The starting design was a 93-residue minibinder modelled against a resolvase/invertase-type recombinase catalytic domain-containing protein from Pseudomonadota. Every structure and binding effect described here was predicted by computation, and none was measured.

Target sequence: MNGQRMGLRSGQHLEPNAERQLDSVTLDRTFTDKASGKDAKRPQLDALLSFVRSGDTVVVHSMDRLARNLDDLRHIVRSLTQRGVRIEFAKECLTFTG

Starting design: MKKFKYFRFRKTIKRGNVKFSLDEPFNVREKYVDLFKRLVSKFSKRLSEIEKSSDSPEEFMDRVMKALFKWFKRDGKLLFDEAAYDEYKVEEL

The two are predicted to dock like this:
């Protein structure tokens, strides 16, 4: 039985296409963070990371939307795959499973 | 009128229970096809090397993520900017 597909949308107010993220992707639930500046908190990312379970899939528009730097990106992706959560990046057409 | 050629880059590599898959189409301006082919070939070889030489699934994941970061931020940026933001790739009619 397949798990749920969770979308993470995020964008800064200066990005014109933030609200169009994942419009063509079939999702069971969507978490959306709206950032208004630097160092913006990401409560919906935190909620998503707490919500997902083994067998679920997280879909993000792009790597840029998930993390600001390589270290953060690696930590998030590693955490998800170690928990048996699949992660997909729609723009880059990438998938990681663990 | 600018001319484009279609390419599809597919790659799957794994180590232990960790698997990474890439399957991306590109519209490449004809004048950049040779550059595109060289950059993709280098990236594909790098991914294959990571698959062969990683000692653990954890190391594999870390090295793949680093290579992807370089690919999308530095080494492949020209190709992705041309392919992703070219006016012919806008999904509106």
């Amino acid at each position: 039985m397949n798990g749920q597909r969770m979308g993470l949308r995020s964008g800064q107010h200066l990005e014109p296409n933030a609200e169009r993220q994942l419009d063509s992707v079939t999702l069971d639930r969507t978490f959306t963070d709206k950032a208004s500046g630097k160092d913006a908190k990401r409560p919906q990312l935190d909620a998503l990371l707490s919500f997902v379970r083994s067998g679920d899939t997280v879909v993000v528009h792009s790597m840029d939307r998930l993390a600001r730097n390589l270290d953060d990106l690696r930590h998030i992706v590693r955490s998800l795959t170690q928990r048996g959560v699949r992660i997909e990046f729609a723009k880059e057409c990438l998938t990681f499973t663990g | 009128m600018k001319k484009f050629k279609y390419f599809r880059f597919r790659k799957t590599i794994k180590r232990g229970n960790v698997k990474f898959s890439l399957d991306e189409p590109f519209n490449v301006r004809e004048k950049y096809v040779d550059l595109f082919k060289r950059l993709v070939s280098k990236f594909s070889k790098r991914l294959s090397e990571i698959e062969k030489s990683s000692d653990s699934p954890e190391e594999f994941m870390d090295r793949v993520m680093k290579a992807l970061f370089k690919w999308f931020k530095r080494d492949g940026k020209l190709l992705f900017d041309e392919a992703a933001y070219d006016e012919y790739k806008v999904e509106e009619l």

The binder's second strand ran alongside the target's Cys93 to Thr97, held by backbone hydrogen bonds from Lys19, Ser21 and Asp23. Its second helix laid Met61, Val64, Met65, Leu68, Phe69 and Phe72 over a largely hydrophobic surface that included the target's Met63, Leu70, Val77, Leu94 and Phe96. Binder Lys73 formed a salt bridge with target Asp64. Each mutant was compared with the parent sequence, meaning the best design up to that point.

The first mutant was K19L/F20D/F72G/Y85A. Lys19 had bonded through its backbone to target Thr97, Phe20 had covered Leu94 and Phe96, Phe72 had rested on Met63, Glu92 and Leu94, and Tyr85 had grazed Lys91. Computed binding went down, and no reliable pose emerged. Stripping two aromatic rings from a hydrophobic surface was a plausible cause, though the four changes could not be separated.

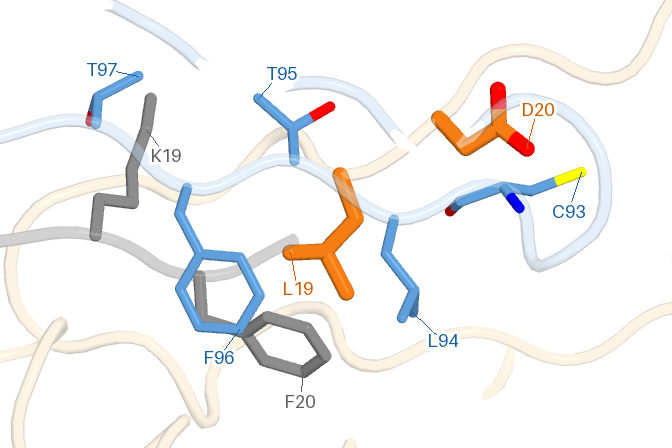
F20D and K19L laid onto the earlier pose beside target Cys93 to Thr97, with old side chains gray, new ones orange and target residues blue. Dashes in these pictures mark polar contacts in a single prediction; the text follows the consensus of the predictions, so the two can differ.

M65E altered a helix residue that had nestled among the target's Leu73, Arg74, Val77 and Phe96. This change was predicted to impair binding, and the binder's placement became uncertain. Burying a carboxylate in that greasy pocket probably cost more than nearby Arg74 could repay.

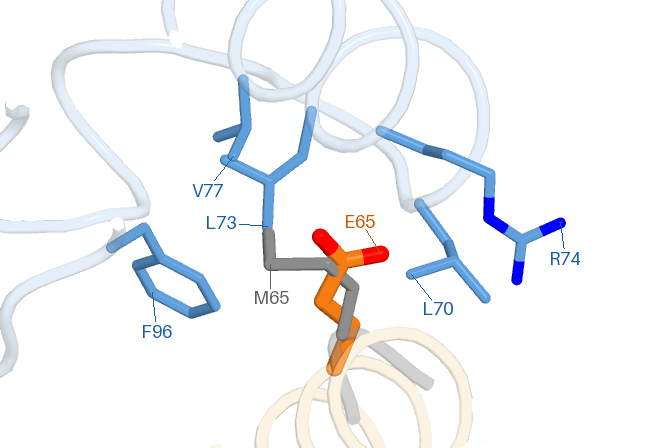
M65E with target Leu70, Leu73, Arg74, Val77 and Phe96.

S21G removed the side chain from a strand residue whose backbone had paired with target Thr95. Predicted affinity stayed about level, and the parent sequence was kept. The pose shifted, however: Gly21 paired with target Cys93, while binder Asn17 and Val18 took over Thr97 and Phe96 from Lys19 and Phe20. The target's strand apparently accepted more than one alignment.

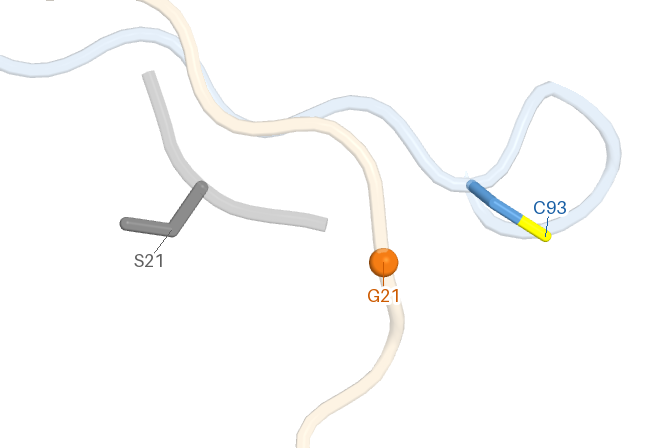
S21G near target Cys93, with the old binder laid onto the new pose.

In S21E/F69Y, the same serine was replaced along with Phe69, which had lain against the target's Asn69 and Leu70. The modelled interaction got stronger, and this mutant became the parent sequence. Glu21 kept the backbone bond to Thr95, and Tyr69 stayed on Leu70. No new contact explained the gain, and neither change could be credited alone.

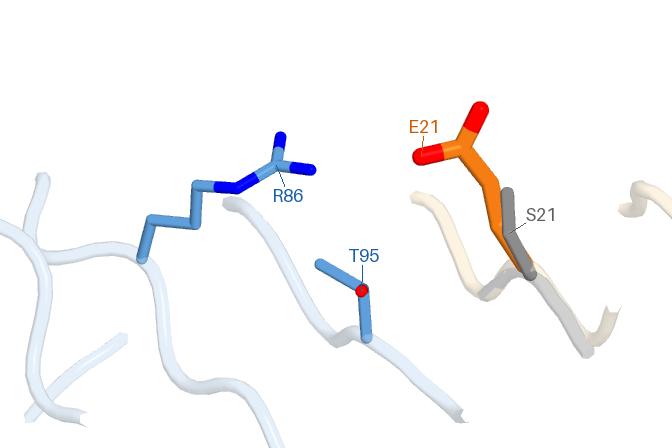
S21E with target Arg86 and Thr95.

W71F shrank a helix residue that had made no lasting contact with the target. Predicted affinity fell sharply, leaving no dependable pose. The tryptophan may have supported the binder's own core, and with it the helix facing the target.

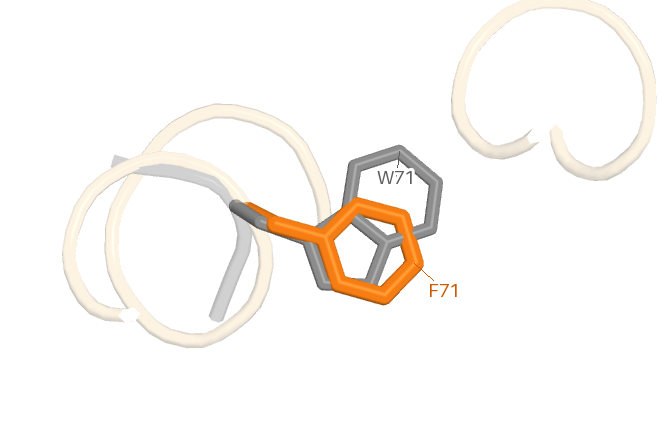
W71F, with no target residue close enough to draw.

R15P put proline into a binder loop where arginine had not consistently reached the target. The modelled interface deteriorated badly, and the complex could not be placed with confidence. Proline restricts the backbone, which may have disfavored the existing strand arrangement in this sequence.

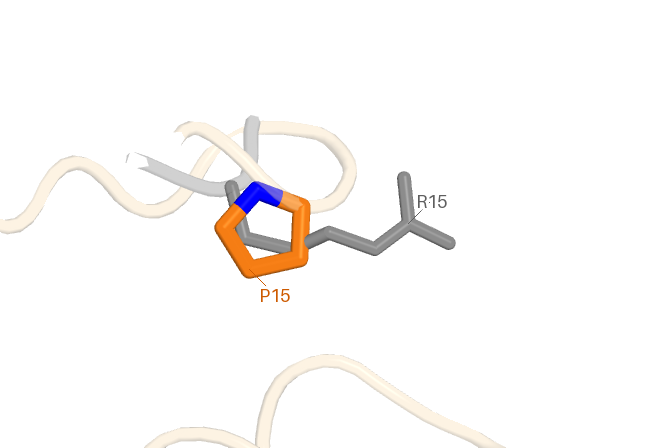
R15P, with no target residue within drawing range.

F20Y/L22G/E24V/E58Y came next. Phe20 had covered the target's Leu94 and Phe96, and Leu22 had met Leu94; Glu24 had only brushed Glu92 and Cys93, and Glu58 Arg78. Computed binding went down steeply, with no trustworthy pose. Among several possible causes, glycine removed a hydrophobic contact and tends to destabilize strands.

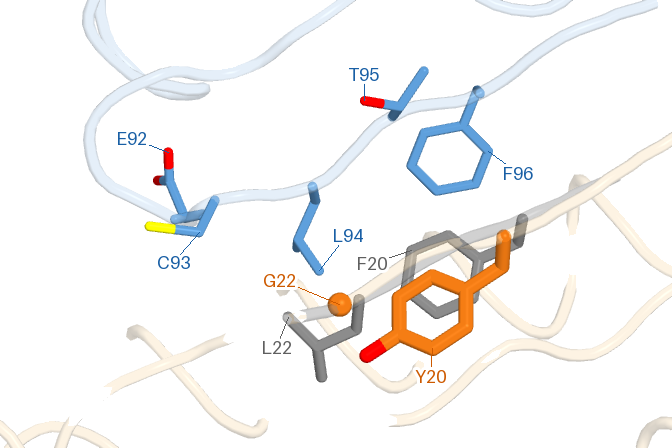
F20Y and L22G beside target Glu92 to Phe96.

R15P/D81Q combined the loop proline with a change at Asp81; neither original residue had a regular partner on the target. The pair was predicted to impair binding severely, and the pose was unresolved. The proline alone had done much the same, so little could be learned about Gln81.

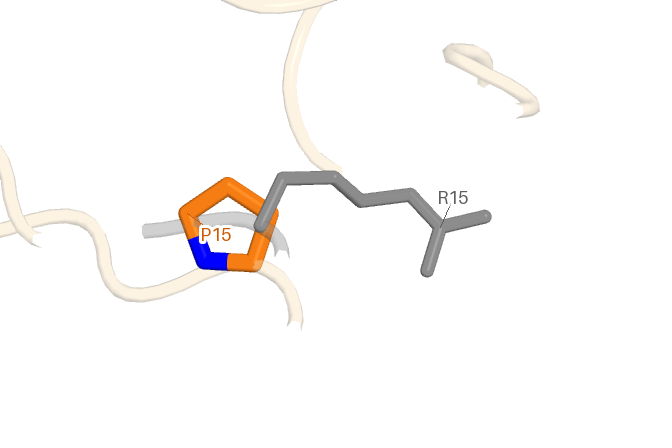
R15P in the double mutant, with no target residue near enough to show.

L68N/K73R changed the leucine lying on target Leu94 and Phe96 and the lysine paired with Asp64. The modelled interaction got much weaker, and no convincing pose was found. Arginine preserved the charge, so a polar amide on the hydrophobic patch was the likelier culprit, although it was not tested alone.

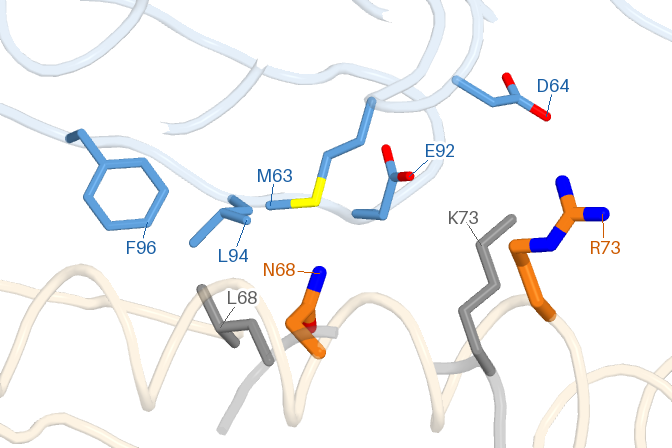
L68N and K73R with target Met63, Asp64, Glu92, Leu94 and Phe96.

In K11I/I13V/K66E/F80L, only Lys66 had been in sustained contact with the target, at Leu70. Predicted affinity rose, and all four changes entered the parent sequence. Glu66 kept that contact and added a salt bridge to target Arg74, while binder Phe72 slipped off Leu94. The other three new residues remained away from the interface. Reversing a positive charge beside an arginine offered the most direct explanation, without proving it responsible.

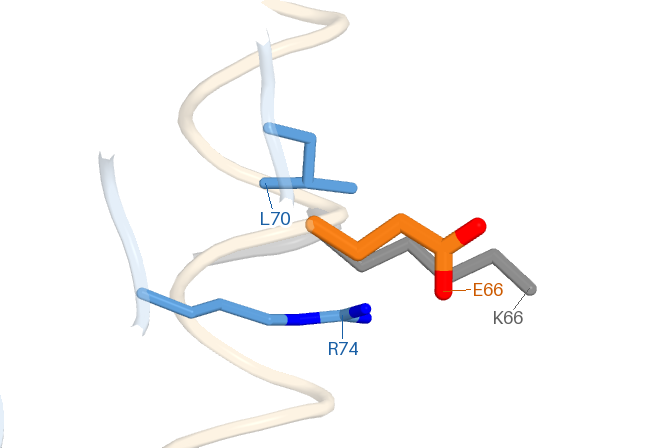
K66E with target Leu70 and Arg74.

M61L/D62N/V64M/E66D reworked the binder's second helix. Met61 had touched target Phe96, and Val64 had skimmed it. Asp62 had packed and hydrogen-bonded with Arg74 and formed a salt bridge with Arg78, while Glu66 had engaged Leu70 and Arg74. The modelled interface deteriorated. Leu61 reached Val77 and Arg78 as well as Phe96, and binder Glu58 settled against Arg78, but Met64 lost touch with the target. Neutral Asn62 scarcely met the arginines, and the shorter Asp66 kept only Leu70. The lost salt bridges probably contributed.

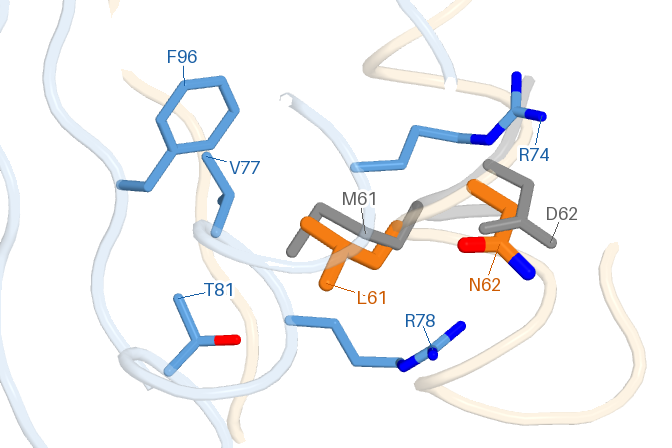
M61L and D62N with target Arg74, Val77, Arg78, Thr81 and Phe96.

The next mutant was V18E/F20L/E66Y/L68W. Val18 had lightly touched target Thr97 and Gly98, Phe20 had rested on Phe96, Glu66 on Leu70 and Arg74, and Leu68 on Leu94 and Phe96. Computed binding dropped far below that of the parent sequence, without a credible pose. Tryptophan may have crowded the leucine's site, and tyrosine could not form the salt bridge.

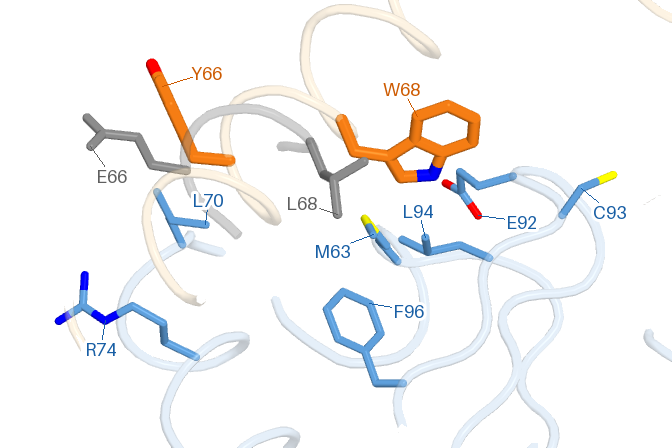
L68W and E66Y with target Met63, Leu70, Arg74, Glu92 to Leu94, and Phe96.

E58D/M65Q/Y69N/F72Y replaced Glu58, at the fringe of target Arg78; Met65, in the pocket by Val77 and Phe96; Tyr69, on Asn69 and Leu70; and Phe72, on Met63 and Glu92. A large fall in predicted affinity followed, and the pose was left in doubt. The helix face had become more polar, so the result was consistent with M65E, though no single change could be blamed.

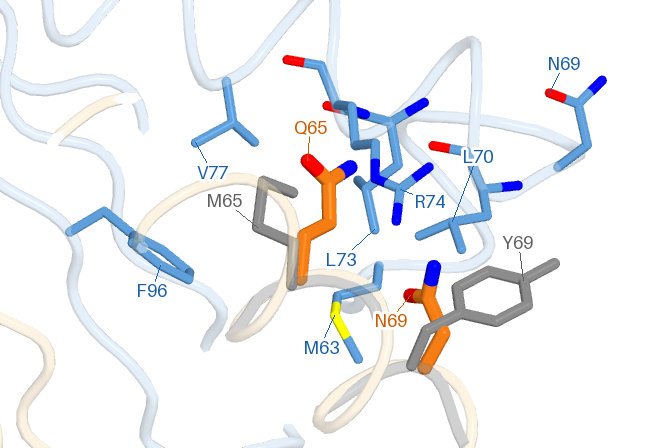
M65Q and Y69N laid onto the earlier pose, with target Met63, Asn69, Leu70, Leu73, Arg74, Val77 and Phe96.

E58W/E66N exchanged two glutamates, one just reaching target Arg78 and the other touching Leu70 and paired with Arg74. The modelled interaction got weaker. Trp58 leaned on Arg78, and Asn66 kept Leu70 but offered Arg74 a hydrogen bond in place of the salt bridge. Binder Asp62 also lost its hydrogen bond to Arg74. The added packing seemingly did not offset the looser hold on that arginine.

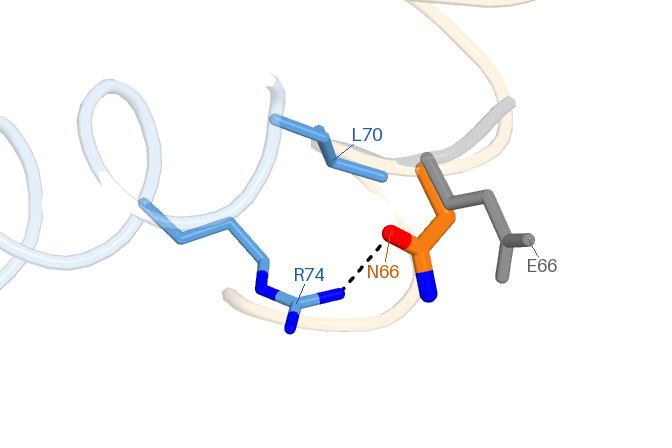
E66N with target Leu70 and Arg74.

R15P was then made in the current parent sequence, where Arg15 still had no stable contact with the target. Computed binding went up greatly, and the proline was carried forward. Pro15 settled on target Gly98, and the pose shifted so that the binder's first strand displaced its second. Binder Phe9 met Glu92 and Cys93, and Ile11 paired with Cys93, while Lys19, Phe20 and Glu21 gave up their contacts.

The same change had been very damaging before K11I/I13V/K66E/F80L was adopted. One reading is that proline disfavored the old pairing throughout, and helped only once the first strand could offer an alternative. Ile11 and Val13 suit strands and hydrophobic surfaces, but their role was not isolated from that of Glu66 and Leu80.

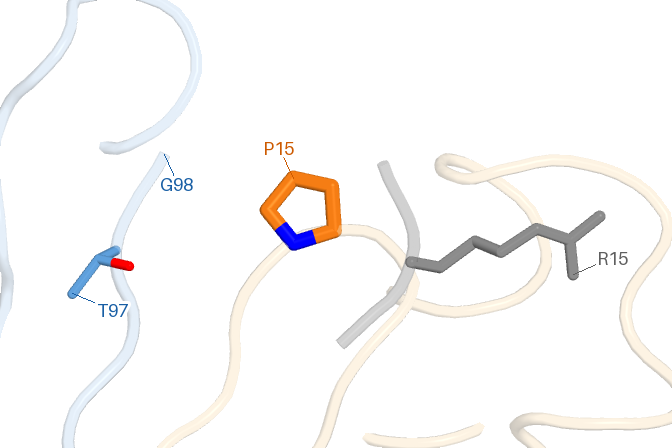
R15P with target Thr97 and Gly98.

M61L/E91L changed a methionine resting on target Phe96 and a glutamate in the binder's third helix that lay clear of the interface. It was predicted to impair binding greatly. Leu61 kept Phe96 and added Arg78, and Leu91 stayed away from the target, so the contacts did not account for the loss.

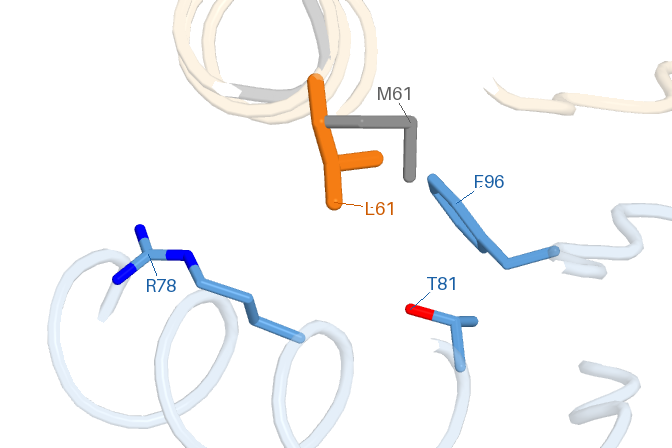
M61L with target Arg78, Thr81 and Phe96.

The best design overall carried K11I/I13V/R15P/S21E/K66E/F69Y/F80L. Its interface was modelled with confidence, and its predicted binding was far better than that of the starting design.

Final design: MKKFKYFRFRITVKPGNVKFELDEPFNVREKYVDLFKRLVSKFSKRLSEIEKSSDSPEEFMDRVMEALYKWFKRDGKLLLDEAAYDEYKVEEL

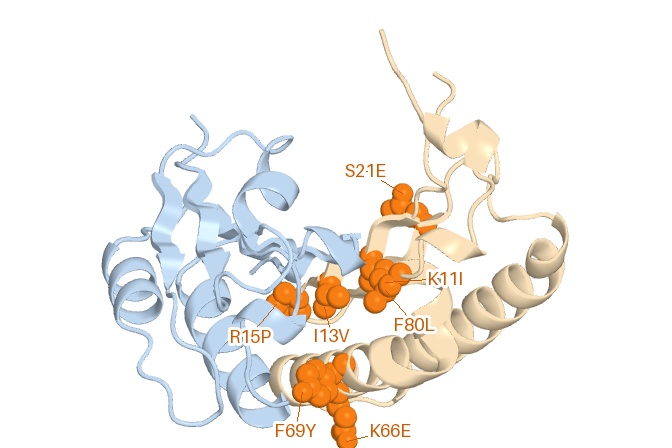
The whole final complex, with the target pale blue, the binder pale orange and side chains that differ from the start as orange spheres.

The predictions favored a binder that paired a strand with the target's Cys93 to Thr97 and covered the neighboring hydrophobic side chains. In the final design, Ile11 and Val13 supplied the backbone bonds and lay on Leu94 and Phe96, flanked by Phe9 and Pro15. The proline was favored only after the four changes that included those two strand residues.

On the helix, the predictions favored hydrophobic or aromatic side chains: Met61 and Met65 over target Phe96, Leu68 on Leu94, Tyr69 on Leu70 and Leu73, and Phe72 on Met63, with Leu80 beside Lys91 and Glu92. Complementary charges bordered this patch, with binder Asp62 and Glu66 facing the target's Arg74 and Arg78, and Lys73 facing Asp64.

The clearest things to avoid were a negative charge at binder position 65 and shrinking Trp71 to phenylalanine, each predicted to weaken binding on its own. Evidence from combined changes also argued against polar residues at 65 and 68, a bulky ring at 68, leucine at 61, and shortening or neutralizing the acidic side chains that met the target's arginines.